The target is a DUF2218 domain-containing protein.

Target sequence: MTILSSRADVPTDAPARYAKQLVSHLGRKAPFTEDADGAWTITVGEARGRILVGDGVLTLHVEASDVETLDRLEHALGSHLERFGARAGLTVAWRRDAD

Starting minibinder sequence: GRAAHRARAAAEGNTPEEIEYLTELYDLKQILQPLFDLNEDLHDIADALAARGGRRARRLRRRVFRLIDRLSRVIDRIADVGEAVEERLRRARQ

Here is the predicted structure of the unmutated complex.
Amino acid sequence: MTILSSRADVPTDAPARYAKQLVSHLGRKAPFTEDADGAWTITVGEARGRILVGDGVLTLHVEASDVETLDRLEHALGSHLERFGARAGLTVAWRRDAD
Amino acid sequence: GRAAHRARAAAEGNTPEEIEYLTELYDLKQILQPLFDLNEDLHDIADALAARGGRRARRLRRRVFRLIDRLSRVIDRIADVGEAVEERLRRARQ
């Protein structure tokens, strides 16, 4: 089984706040789990999304076994972050791994 | 609900003070959730105007973004309150 993955590093002054907003809003559909490093993970079927709070950066990472699912996770995490951060001008640029 | 949230916090071994802070955070989340929904709705309207195109649609879209900006400021103020409560909770747990 090939796992497709994609990553976006989003510079921001408030990475922890945006992470909390994403987790609170998107977590109504399926809960996020916080790991020991403070990253938040959501699993939908075989697909996985992660939100990692860094110093001055919020990292979004997604994994899926097919492109359609990867597209949906990219959109779910990225578009919501852009909407939460619209006043700050946040833009999410995804970088996919090679097939 | 709120009562179930408080009962769960007590069962987890939190002190009465910690339960009050956790309840405040729960209440703030209940206020924020409809504001996040409103933000989604305003962005959906802005997207529809962008798709329509034209000078009037662009003008209306700018007005919608002013509302989004105001909403973002309200959300930020509530987030400020939540972070202060989180700090008090951390101190209570020392």

All structures and binding effects described here were computed rather than measured.

## Design 1: Glu40 and Asp69

Editing the binder's glutamate 40 to methionine and aspartate 69 to serine seemingly left its predicted affinity far below that of the baseline, the starting sequence. Glu40, on helix 2, had hydrogen-bonded to target His80, and Asp69, on helix 3, had formed a salt bridge with target Arg87. Both negative charges were gone, and no reliable binding arrangement emerged.

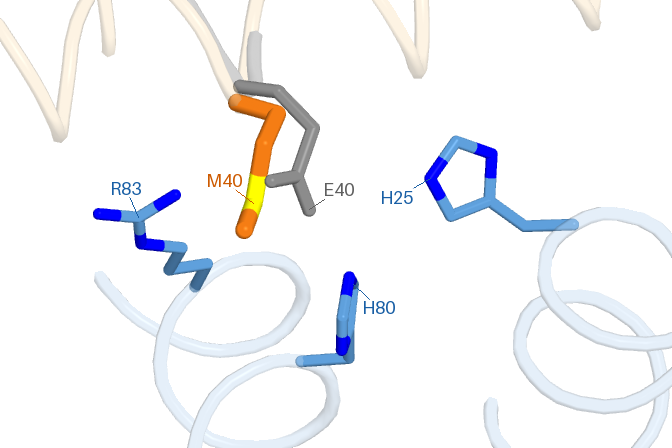
Glutamate 40 (gray) to methionine (orange), overlaid on the baseline pose, with target His25, His80 and Arg83 in blue. In every panel, a dashed line is a polar contact in that particular model; a bond that most other predictions lack is treated as absent in the text.

## Design 2: Phe36 and Asp76

According to the model, changing phenylalanine 36 to tyrosine and aspartate 76 to serine likely weakened binding greatly. Phe36, on helix 2, had rested against target Gln21, His25 and Phe84, while Asp76, on helix 3, had bridged target Arg17 and Arg87. Losing those salt bridges may have mattered, but the new contacts were uncertain.

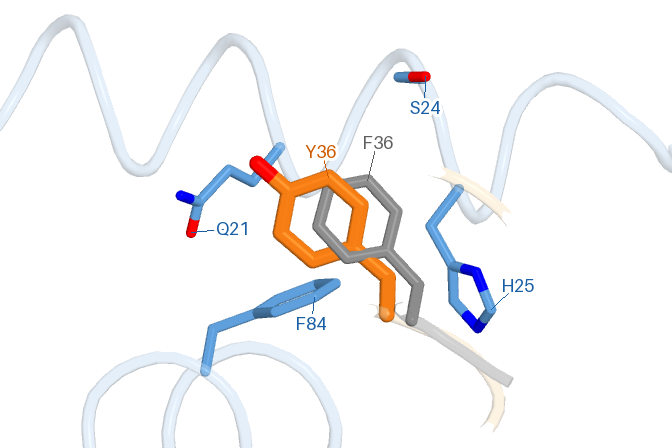
Phenylalanine 36 to tyrosine, overlaid on the baseline pose beside target Gln21, Ser24, His25 and Phe84.

## Design 3: Phe36 and Glu40

Upon editing phenylalanine 36 to glutamine and glutamate 40 to glutamine, the complex was predicted to form less readily. The binder shifted: Gln36 met target Arg83 and Phe84, and Gln40 traded target His80 for hydrogen bonds to Arg17, Gln21 and the Phe84 backbone. These apparently did not make up for the lost ring and charge.

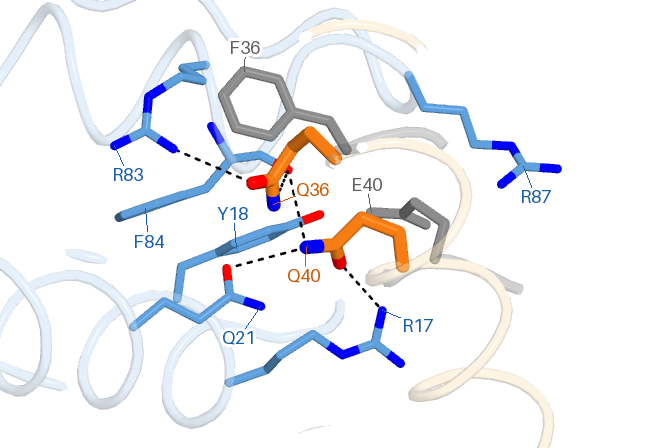
Both glutamine edits near target Arg17, Gln21, Arg83 and Phe84, with the old binder overlaid on the new pose.

## Design 4: Gln33, Glu40 and Asp69

In silico, changing glutamine 33 to histidine, glutamate 40 to methionine and aspartate 69 to serine lowered affinity relative to the baseline. On helix 2, His33 kept glutamine's contact with target Arg28 and added a hydrogen bond to Ser24. Met40 nestled among target His25, His80, Arg83 and Phe84 but lost the His80 hydrogen bond, and Ser69 only grazed target Arg87. Extra packing seemed a poor trade for the two acids.

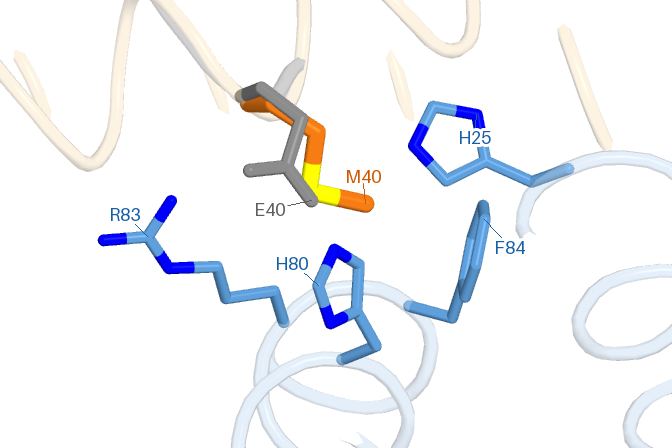
Glutamate 40 to methionine among target His25, His80, Arg83 and Phe84.

## Design 5: Asp76 and Ala79

Editing aspartate 76 to lysine and alanine 79 to aspartate placed predicted binding far below the baseline. Both helix 3 residues had contacted target Arg17. In a rearranged complex, Lys76 met target Ser24 and His25, while Asp79 reached target His25, His80 and Arg83. The arginines that had paired with Asp76 plausibly repelled the lysine.

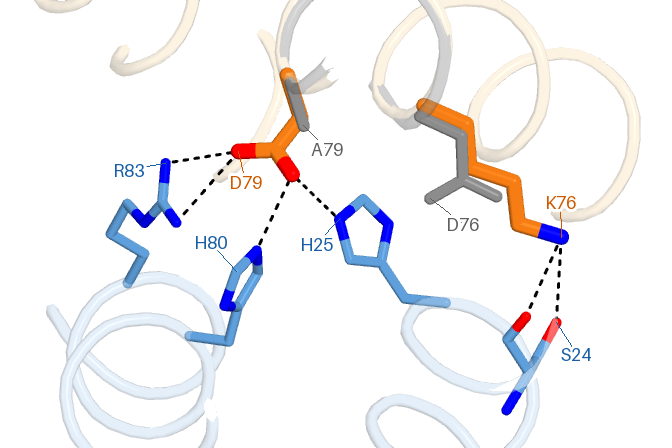
Aspartate 76 to lysine and alanine 79 to aspartate near target Ser24, His25, His80 and Arg83, with the old binder overlaid on the new pose.

## Design 6: Asp76 and Glu83

With aspartate 76 changed to tyrosine and glutamate 83 to aspartate, modelled affinity appeared much lower than the baseline's. Both original helix 3 acids had paired with target Arg17. The binder could not be placed reliably, perhaps because tyrosine is bulky and uncharged and aspartate has less reach than glutamate.

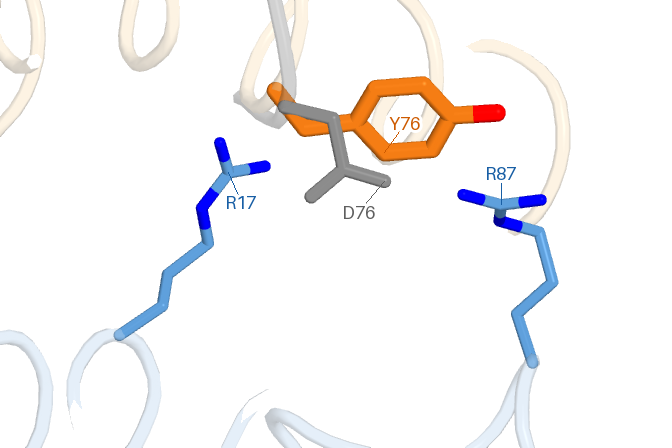
Aspartate 76 to tyrosine, overlaid on the baseline pose beside target Arg17 and Arg87.

## Design 7: Ser72 and Glu83

The model suggested that editing serine 72 to threonine and glutamate 83 to lysine sharply diminished binding. Ser72, on helix 3, had lain against target Arg87, and binder Glu83 had attracted target Arg17. Charge reversal was a plausible cause, though the complex was too uncertain to rule out crowding by threonine.

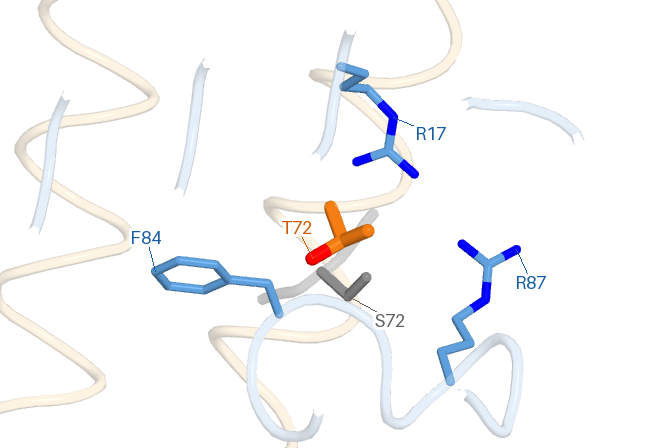
Serine 72 to threonine with target Arg17, Phe84 and Arg87.

## Design 8: Gln33, Asp37 and Glu40

After changing glutamine 33 to histidine, aspartate 37 to threonine and glutamate 40 to valine, the complex was expected to form far less readily. Its geometry was unresolved, but helix 2 had lost the acids behind a salt bridge to target Arg28 and a hydrogen bond to target His80.

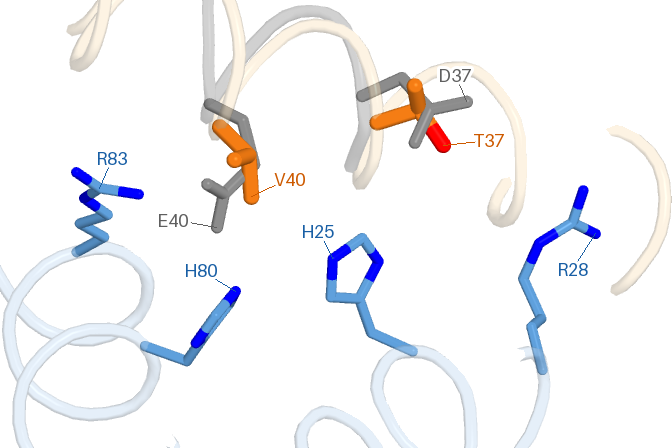
Glutamate 40 to valine and aspartate 37 to threonine with target His25, Arg28, His80 and Arg83.

## Design 9: Glu40, Asp76 and Glu86

For glutamate 40 to asparagine, aspartate 76 to glutamate and glutamate 86 to lysine, computed affinity fell steeply from the baseline. Glu86, on helix 3, had formed a salt bridge with target Lys20, so lysine may have introduced repulsion. Without a dependable structure, effects on the contacts with target His80, Arg17 and Arg87 remained unclear.

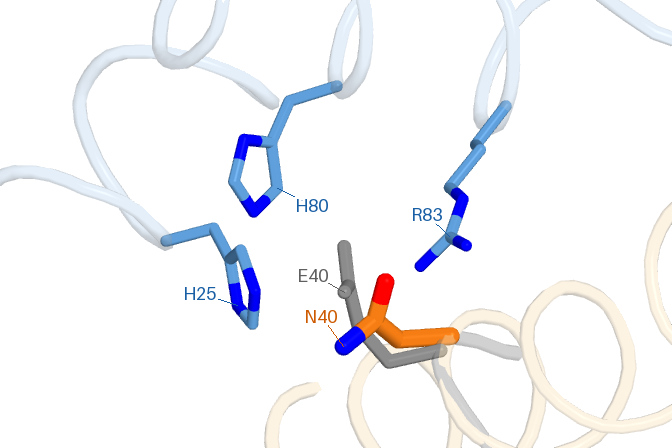
Glutamate 40 to asparagine, overlaid on the baseline pose beside target His25, His80 and Arg83.

## Design 10: His43, Ser72 and Ile75

Changing histidine 43 to tyrosine, serine 72 to alanine and isoleucine 75 to lysine ranked far below the baseline in predicted binding. His43, on helix 2, had leaned on target Arg83. On helix 3, Ser72 had touched target Arg87, and Ile75 had just brushed target Gln21. No convincing complex emerged, and these contacts did not single out a cause.

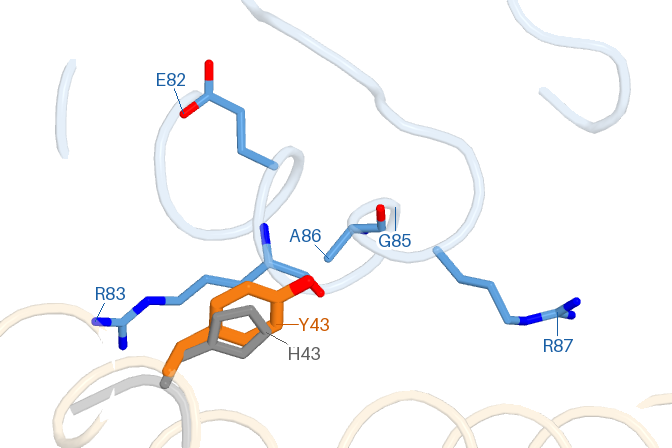
Histidine 43 to tyrosine, overlaid on the baseline pose near target Arg83, Ala86 and Arg87.

## Design 11: Lys29, Asp47 and Glu83

Editing lysine 29 to glutamate, aspartate 47 to asparagine and glutamate 83 to glutamine seemingly gave far lower predicted affinity than the baseline. Lys29, on helix 2, had scarcely reached target Ser24, but the two acids had paired with target Arg83 and Arg17, respectively. Neutral amides cannot form salt bridges, which may explain why the binder found no clear placement.

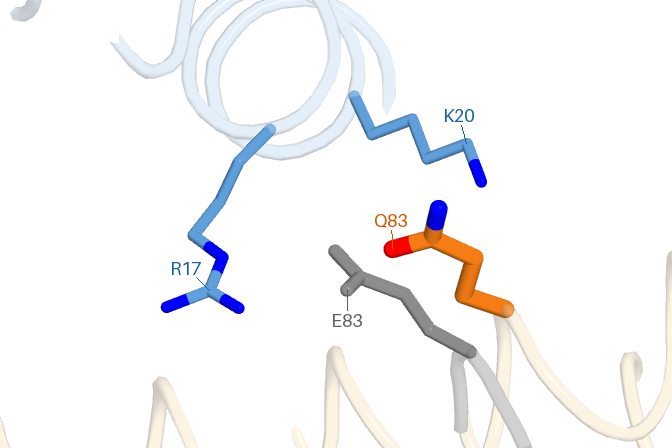
Glutamate 83 to glutamine with target Arg17 and Lys20.

## Design 12: Phe36 and Asp47

By the model's account, changing phenylalanine 36 to tyrosine and aspartate 47 to glutamate likely enhanced binding. Both helix 2 edits were carried into a new baseline. Tyr36 kept the ring's contacts with target Gln21, His25 and Phe84, and Glu47 kept the salt bridge to target Arg83. The added hydroxyl or longer acid may have refined the fit, but the unchanged contacts did not explain the gain.

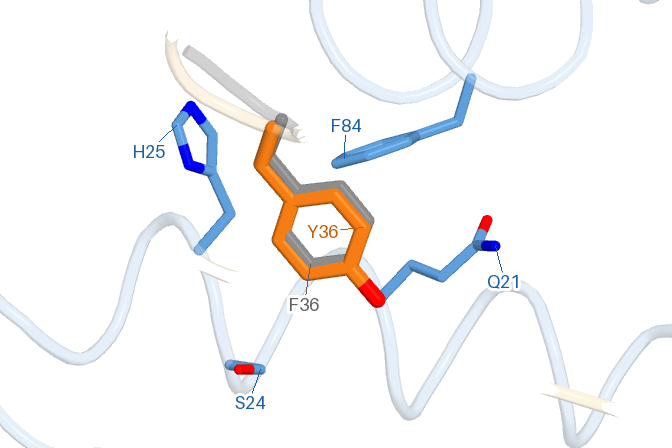
Phenylalanine 36 to tyrosine with target Gln21, Ser24, His25 and Phe84.

## Design 13: Lys29 and Arg73

Upon editing lysine 29 to arginine and arginine 73 to methionine, the complex was predicted to form far less readily than the new baseline's. Lys29 had been marginal, and Arg73, on helix 3, had sat against the like-charged target Arg87. Removing that repulsion might have been expected to help, and the uncertain structure offered no explanation.

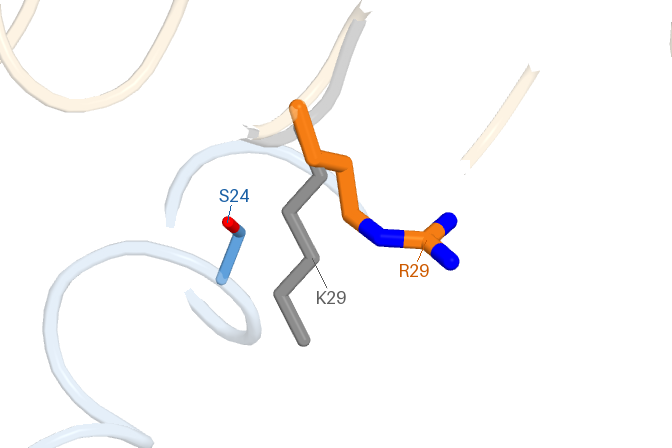
Lysine 29 to arginine, overlaid on the baseline pose beside target Ser24.

## Design 14: Glu40 and Asp44

In silico, changing glutamate 40 to proline and aspartate 44 to proline sent affinity far below the baseline. Glu40 had hydrogen-bonded to target His25 and His80, and Asp44 had paired with target Arg83. Proline lacks both their charge and a backbone amide hydrogen, so it probably also disrupted helix 2. No trustworthy arrangement was found.

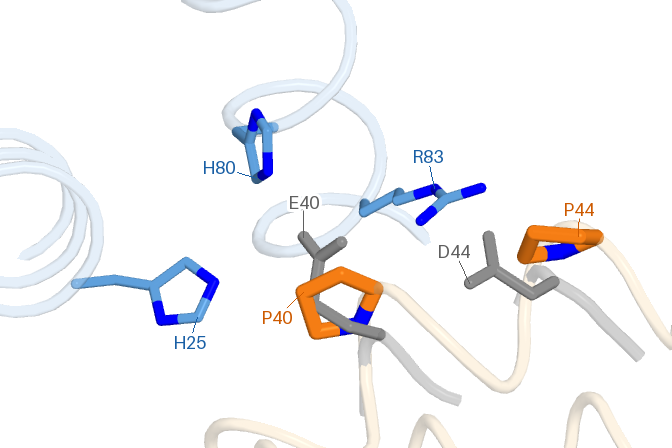
Both proline edits, overlaid on the baseline pose beside target His25, His80 and Arg83.

## Design 15: Asp37, Asp44 and Glu83

Editing aspartate 37 to glutamate, aspartate 44 to isoleucine and glutamate 83 to lysine put computed binding far beneath the baseline. The binder repositioned, and these residues lost their salt bridges to target Arg28, Arg83 and Arg17. Glu37 now touched target Arg87, Ile44 lay against target Arg17, and Lys83 had no lasting partner, suggesting a poorer charge match.

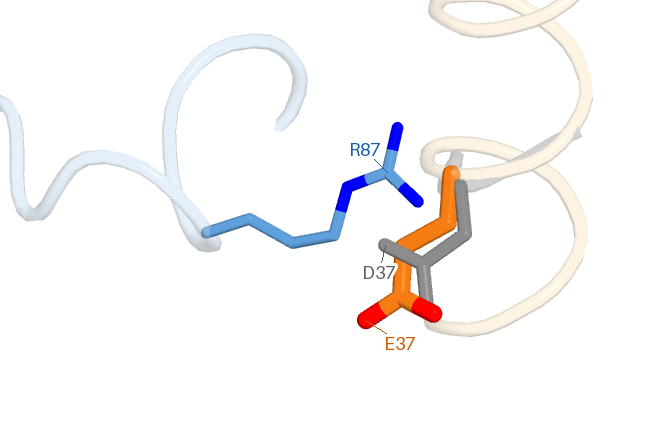
Aspartate 37 to glutamate near target Arg87, with the old binder overlaid on the new pose.

## Design 16: Gln33, Asp69 and Gly82

With glutamine 33 changed to histidine, aspartate 69 to serine and glycine 82 to aspartate, predicted affinity appeared higher, and this design became the baseline. His33 again added a hydrogen bond to target Ser24, while Ser69 gave up the salt bridge to target Arg87. On helix 3, where glycine had made no consistent contact, Asp82 formed a salt bridge with target Lys20, and binder Glu86 gained packing against that lysine. These additions apparently outweighed the loss, though no edit was tested alone.

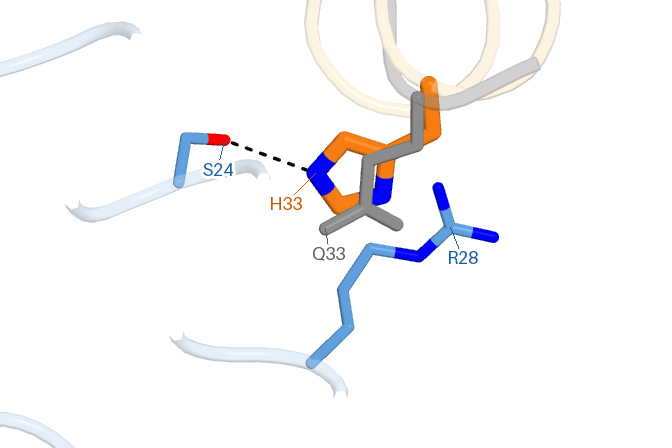
Glutamine 33 to histidine with target Ser24 and Arg28.

## Design 17: Asp37, Glu47 and Arg73

The model indicated that editing aspartate 37 to tryptophan, glutamate 47 to glutamine and arginine 73 to glutamine greatly weakened binding relative to that baseline. Arg73 had only skimmed target Arg87, so removing the acids paired with target Arg28 and Arg83 seemed the likelier cause. The new contacts could not be established.

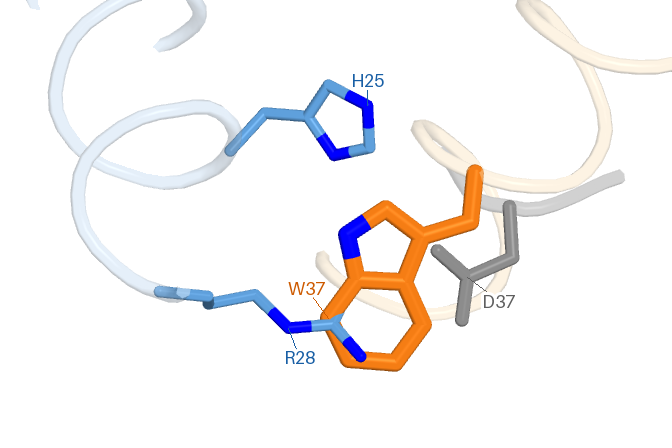
Aspartate 37 to tryptophan, overlaid on the baseline pose beside target His25 and Arg28.

## What this target wants

The best overall was design 16, with a confidently modelled interface and far better predicted binding than the start. It combined Tyr36 and Glu47 from design 12 with His33, Ser69 and Asp82.

Final sequence: GRAAHRARAAAEGNTPEEIEYLTELYDLKQILHPLYDLNEDLHDIAEALAARGGRRARRLRRRVFRLISRLSRVIDRIADVDEAVEERLRRARQ

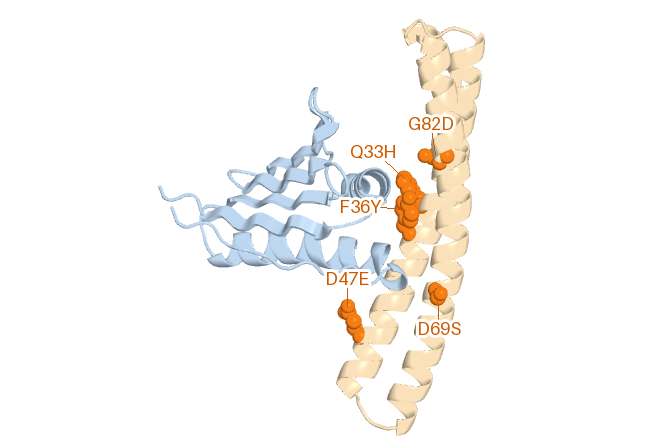
The final complex, with the target pale blue, the binder pale orange and side chains that differ from the start as orange spheres.

The predictions favor two acidic binder helices facing the target's positively charged helical surface. On helix 2, that means Asp37 for target Arg28, and Glu40, Asp44 and Glu47 around target Arg83, with Glu40 also hydrogen-bonding to target His80. On helix 3, Asp76, Asp80 and Glu83 surround target Arg17, Asp76 also reaches target Arg87, and Asp82 and Glu86 pair with target Lys20.

Among these charges, the favored binder has an aromatic ring at 36 against target Gln21, His25 and Phe84, hydrogen-bonding histidines at 33 and 43, and small residues at 72 and 79. The acid at 69 appeared dispensable in the final combination. Because edits always came in groups, individual contributions remain inferences, but the predictions argue against neutralizing or reversing the other interface acids, removing the ring at 36, or putting proline in helix 2.